User: The target is a DUF721 domain-containing protein from Cytophagales, possibly just one domain of it: MAGYNKKGSKRNAGISTLKDSIQEMFKEFKLDAKYKETELIKSWPELMGPMIAKRTTKVFIKDKKMFVKLNSAPLKRELSMSRSKILALFHQKFGEILIEDIVFL

The starting binder is this nanobody: QVQLAESGGGLVQPGGSLRLSCSASGGTDFIAVMGWYRQAPGKQRELVASIFLIVGRLTNYADSVKGRFTISRDNVEKRVYLEMNNLKPEDTAVYYCNAQRLGTEYWGQGTQVTVSS

Where do they meet?

Reply: The site is mostly helical, spanning target Glu46 to Arg55 and Leu75 to Lys93. Numbering is sequential along each chain, not an antibody scheme. All structures and outcomes here are computed, and none is measured.

User: Binder Ile54 in CDR2 rests on target Leu89, Gly56 grazes target Glu78 and Ser82, and Glu105 in CDR3 has no steady contact. Do I54L, G56S and E105N make binding tighter or looser?

Reply: Tighter, in the prediction, so this becomes the working design, the base for further substitutions. Leu54 keeps target Leu89 and Ser56 grazes target Glu78, which binder Leu58 stops leaning on. The contacts don't explain the gain, and no single substitution can take credit.

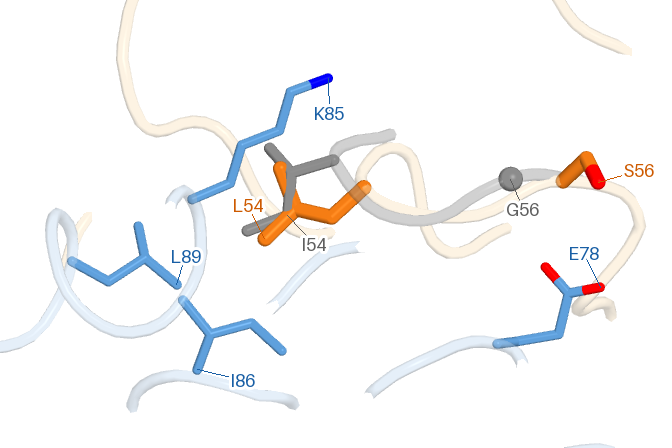
I54L and G56S near target Glu78 and Leu89, with old side chains gray, new ones orange and target residues blue. These views use one predicted model apiece and draw its polar contacts as dashes; a bond that most other predictions lack is treated as absent in the text.

User: Gly103 in CDR3 brushes target Glu46 and Leu47. With G103H, is the complex more or less stable?

Reply: Far less stable, as modelled. The binder finds no reliable placement, perhaps because this spot has little room for a side chain.

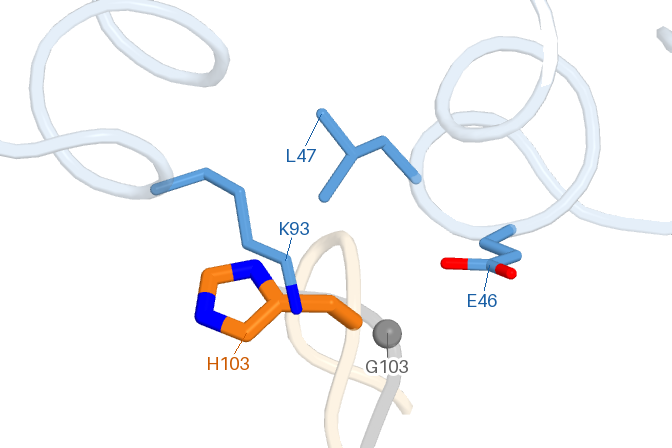
G103H laid onto the earlier pose, near target Glu46, Leu47 and Lys93.

User: Ser50 in CDR2 lightly touches target Met51. I'm worried S50K might wreck binding. Should I be?

Reply: Yes, binding is predicted to worsen greatly. No convincing complex forms; a long, charged lysine may fit poorly beside the nonpolar methionine.

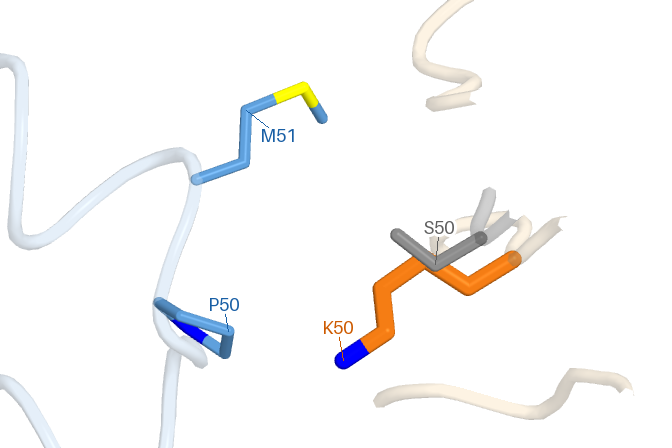
S50K near target Pro50 and Met51.

User: Phe30 in CDR1 lies against target Ala88, Leu89 and Gln92. In CDR2, Phe52 meets target Met48 and Ile52, and Val55 meets target Ser82. Should I expect a boost from F30N, F52W and V55I?

Reply: No, expect a steep decline, with the binder's position uncertain. Losing the ring at 30 or adding bulk in CDR2 could be responsible, but the effects can't be separated.

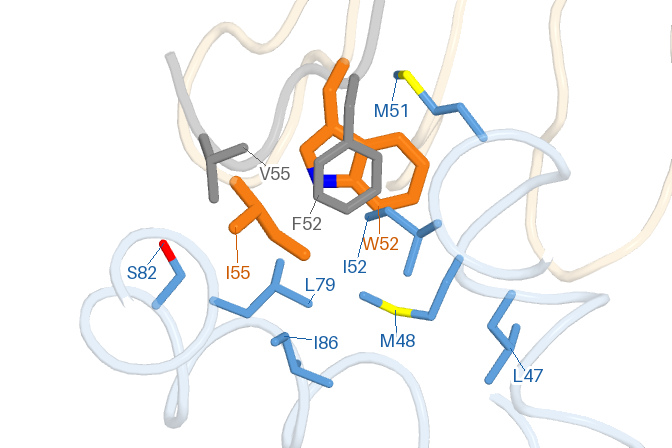
F52W and V55I near target Met48, Ile52 and Ser82.

User: Binder Leu54 sits on target Leu89. Does L54N improve on the working design?

Reply: No, predicted binding falls sharply, and no dependable pose emerges. Asparagine is about leucine's size but polar, which suggests this contact needs a hydrophobic partner.

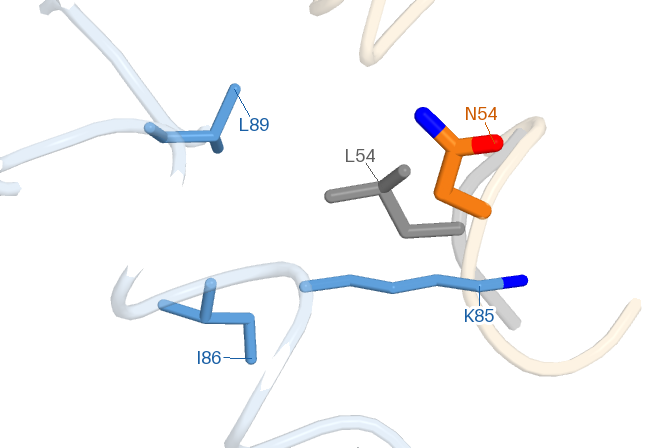
L54N laid onto the earlier pose, near target Lys85, Ile86 and Leu89.

User: Val33 in CDR1 skims target Met48 and Gly49, while Arg101 and Thr104 in CDR3 make no lasting contact. Is binding tighter or looser with V33A, R101K and T104V?

Reply: Much looser, by prediction. There is no trustworthy pose to explain why, though these residues may help shape the binder's loops.

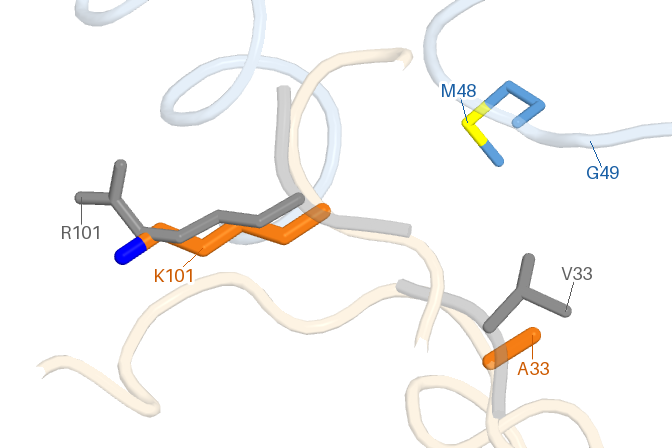
V33A and R101K, with target Met48 and Gly49.

User: If F52D replaces the binder's ring against target Met48 and Ile52, is the complex more or less stable?

Reply: Far more stable in the model, and F52D joins the working design. Asp52 lies against target Met51, and other CDR2 residues gain contacts: Leu54 with target Lys85, Val55 with target Ile86, and Leu58 with target Arg55. The smaller residue may let the loop settle closer. No salt bridge appears, so the role of its charge is unclear.

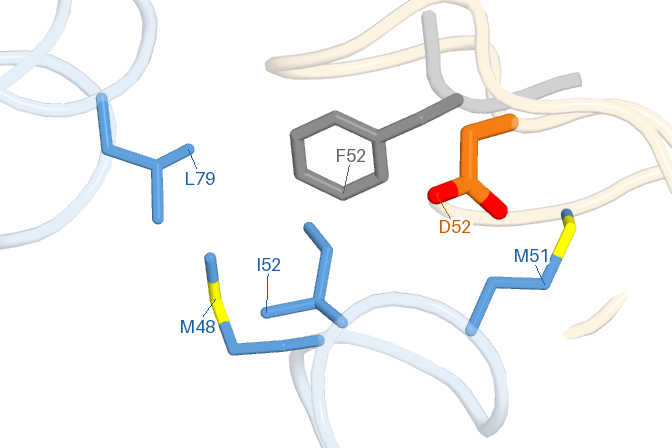
F52D near target Met48, Met51 and Ile52.

User: Leu58 in CDR2 nestles against target Met51, Arg55 and Leu75. Should I worry about L58N?

Reply: Yes, binding is predicted to be much worse. The binder can't be placed reliably, probably because a polar amide suits the methionine and leucine poorly.

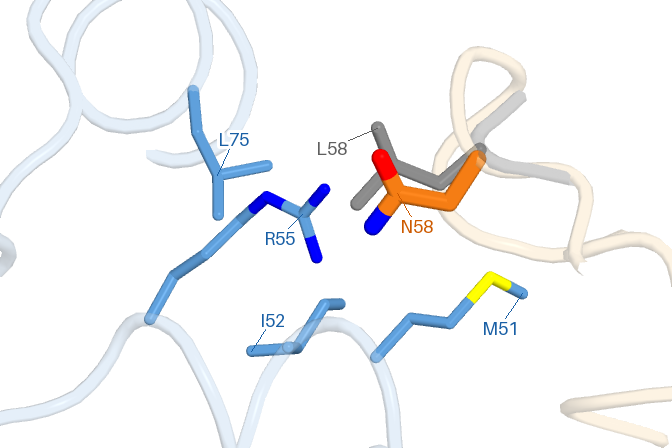
L58N laid onto the earlier pose, near target Met51, Arg55 and Leu75.

User: Arg57 in CDR2 just reaches target Glu78. Should I expect R57N to boost binding?

Reply: No, expect a decline. Asn57 keeps the same light touch, so the contacts don't explain it. Losing a positive charge near the glutamate might.

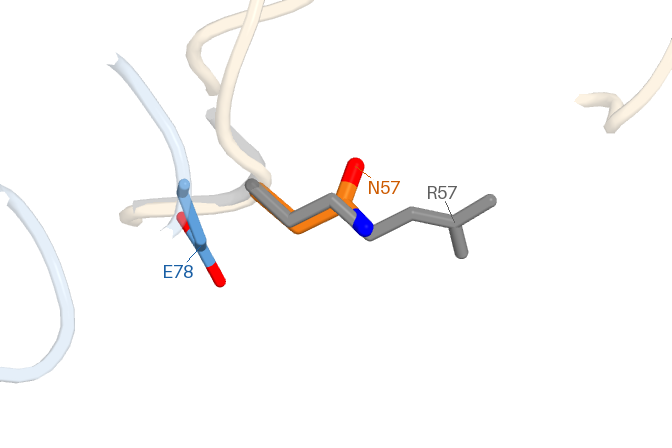
R57N beside target Glu78.

User: Binder Val33 skims target Met48, Gly49 and Pro50; Val55 meets target Leu79, Ser82 and Ile86; and Leu58 covers target Met51, Arg55 and Leu75. Do V33H, V55Y and L58D improve binding?

Reply: No, computed binding drops a long way, leaving no credible pose. Added bulk and a charge on a largely nonpolar patch are plausible causes, though none is isolated.

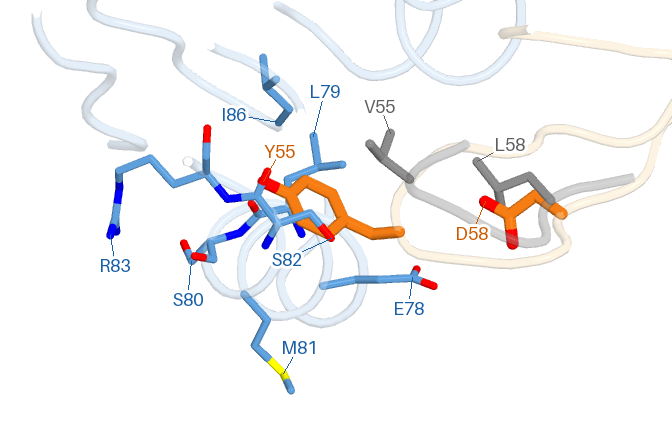
V55Y and L58D laid onto the earlier pose, with target Leu79, Ser82 and Ile86.

User: Binder Phe30 still spans target Ala88, Leu89 and Gln92. Does the F30L variant bind more tightly or more loosely?

Reply: Far more loosely, the prediction says. Leu30 meets target Ser82 instead. Binder Leu54 loses its packing against target Lys85, and binder Leu102 loses both packing and a backbone hydrogen bond with target Lys93. Being hydrophobic is apparently not enough at 30.

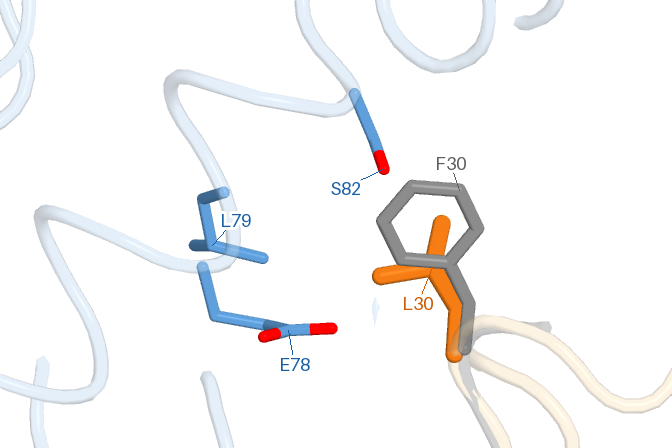
F30L with the old binder laid onto the new pose, near target Glu78, Leu79 and Ser82.

User: And if F30E replaces that same ring, is the complex more or less stable?

Reply: Less stable, though the predicted loss is smaller than with leucine. Glu30 retains target Leu89 and Gln92 but not Ala88. Binder Leu54 gains target Met48 and binder Val55 gains target Glu78, while binder Leu102 stops resting on target Lys93. Glutamate's reach may partly stand in for the ring's.

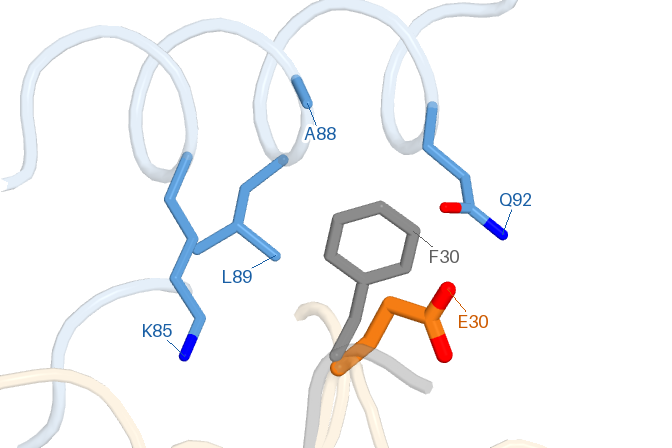
F30E near target Ala88, Leu89 and Gln92.

User: Binder Gly103 only brushes target Glu46 and Leu47. Should I fear G103N?

Reply: Yes, predicted binding suffers badly. Asn103 hydrogen-bonds to the backbone of target Glu46 and leans on target Gly49, but the binder sits in a different pose. As with histidine, a side chain here seems incompatible with the earlier fit.

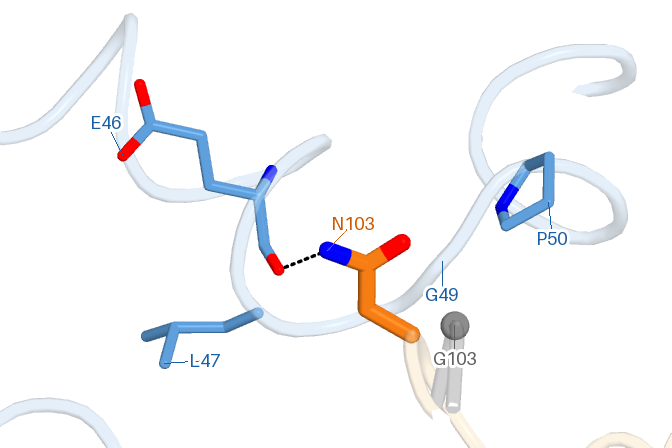
G103N with the old binder laid onto the new pose, near target Glu46 and Gly49.

User: Binder Asp52 touches target Met51, and Gly103 borders target Glu46 and Leu47. Binder Leu54 lies on target Lys85 and Leu89, its backbone hydrogen-bonding to that lysine. Should I expect a boost from D52S, L54P and G103R?

Reply: No, expect a large decline. The pose shifts: Ser52 meets target Ile52, Pro54 merely grazes target Glu78, and Arg103 rests on target Glu46. Binder Phe30 trades target Ala88 and Gln92 for Met48, Ser82 and Ile86, and binder Val55 loses target Leu79. Proline may distort CDR2 and arginine may crowd CDR3, but their shares are unknown.

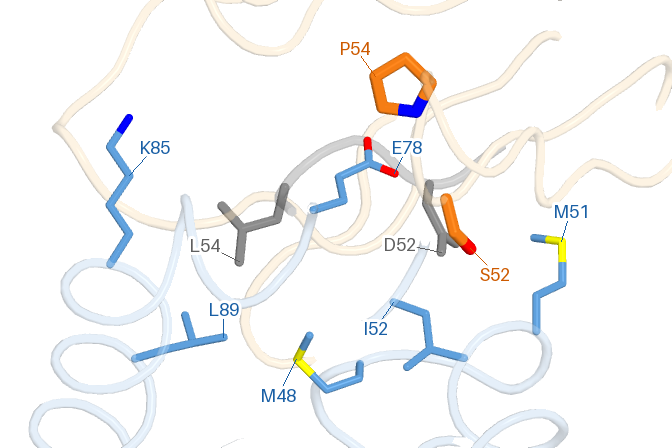
D52S and L54P near target Met51, Ile52, Glu78 and Lys85.

User: Binder Val55 sits among target Leu79, Ser82 and Ile86. Does V55M improve binding?

Reply: No, modelled binding declines. Met55 keeps target Ile86 and reaches target Met48, Ile52, Lys85 and Leu89, but leaves Leu79 and Ser82. A compact fit seems more valuable here than a wide reach.

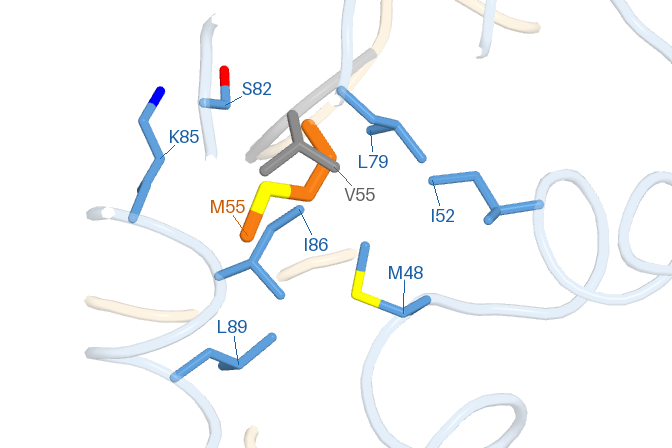
V55M among target Met48, Leu79, Ser82 and Ile86.

User: Leu102 in CDR3 lies along target Gln92 and Lys93, with a backbone hydrogen bond to the lysine. Is binding tighter or looser with L102T?

Reply: Much looser, as computed. Thr102 only grazes target Glu46. Binder Phe30 moves from target Ala88 and Leu89 to Leu47 and Lys93, binder Ala32 picks up target Leu47, and binder Asp52 loses target Met51. Threonine is probably too short and polar to anchor CDR3.

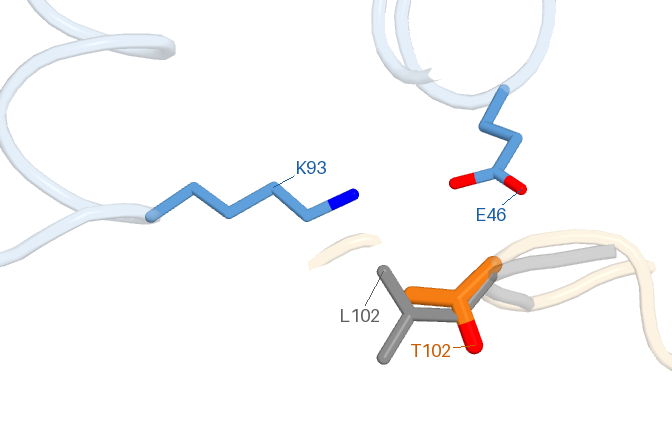
L102T with the old binder laid onto the new pose, near target Glu46 and Lys93.

User: Ile51 in CDR2 makes faint contact with target Met51. With I51T, is the complex more or less stable?

Reply: More stable, by prediction, so I51T enters the working design. Thr51 has the same faint contact, which leaves the gain unexplained; an effect on loop shape is possible.

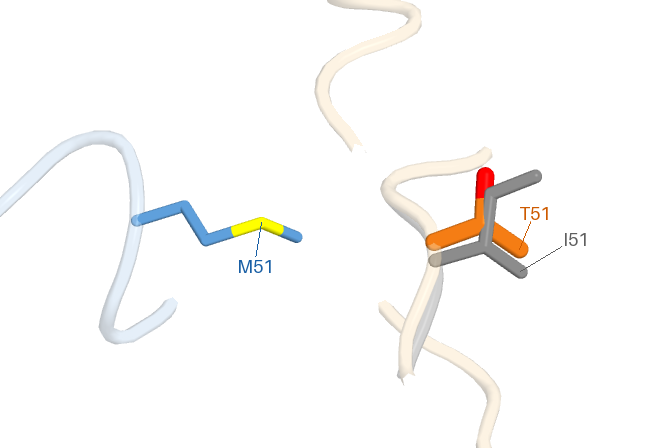
I51T beside target Met51.

User: Binder Leu58 still covers target Met51, Arg55 and Leu75. With Thr51 present, should L58N worry me?

Reply: Yes, binding is again predicted to worsen greatly, with no settled placement. This supports the idea that the patch needs a hydrophobic side chain.

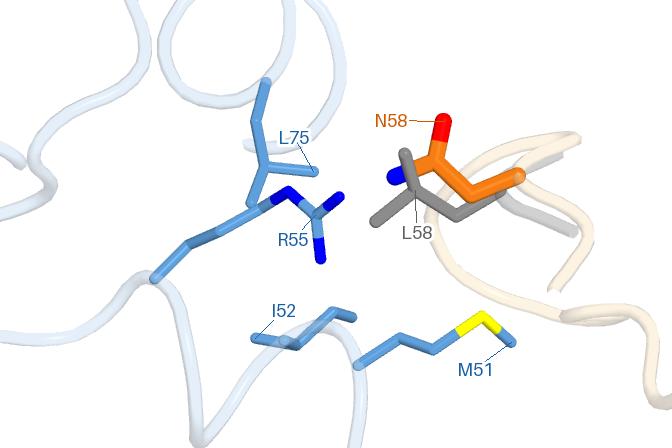
L58N laid onto the earlier pose, with target Met51, Ile52, Arg55 and Leu75.

User: Which design comes out best, and what does this target want?

Reply: The best carries I51T, F52D, I54L, G56S and E105N. Its modelled interface is confident, and it is predicted to bind far better than the start: QVQLAESGGGLVQPGGSLRLSCSASGGTDFIAVMGWYRQAPGKQRELVASTDLLVSRLTNYADSVKGRFTISRDNVEKRVYLEMNNLKPEDTAVYYCNAQRLGTNYWGQGTQVTVSS

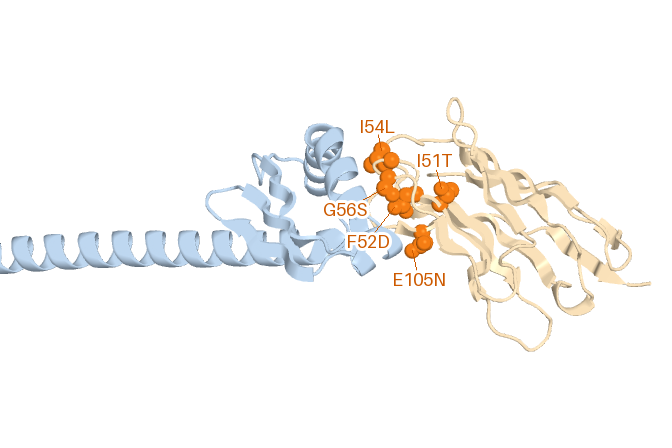
The whole final complex, target pale blue and binder pale orange, with side chains that differ from the start as orange spheres.

The predictions favor a mostly hydrophobic interface with closely matched shapes. Binder Phe30 lays an aromatic ring across target Ala88, Leu89 and Gln92, and binder Leu102 covers target Leu89, Gln92 and Lys93. CDR2 does best with leucine at 54 against target Lys85 and Leu89, compact valine at 55 among target Leu79, Ser82, Lys85 and Ile86, and leucine at 58 over target Met51, Arg55 and Leu75. Backbone hydrogen bonds link binder Leu54, Arg57 and Leu102 to target Lys85, Glu78 and Lys93, respectively.

Around these anchors, the predictions favor threonine at binder position 51, arginine at 57, glycine at 103 and aspartate over phenylalanine at 52, where it joins framework Asn60 against target Met51. They argue against polar replacements for the binder's interface leucines, losing the ring at 30, lysine at 50, and extra bulk at 55 or 103, even when it brings new contacts.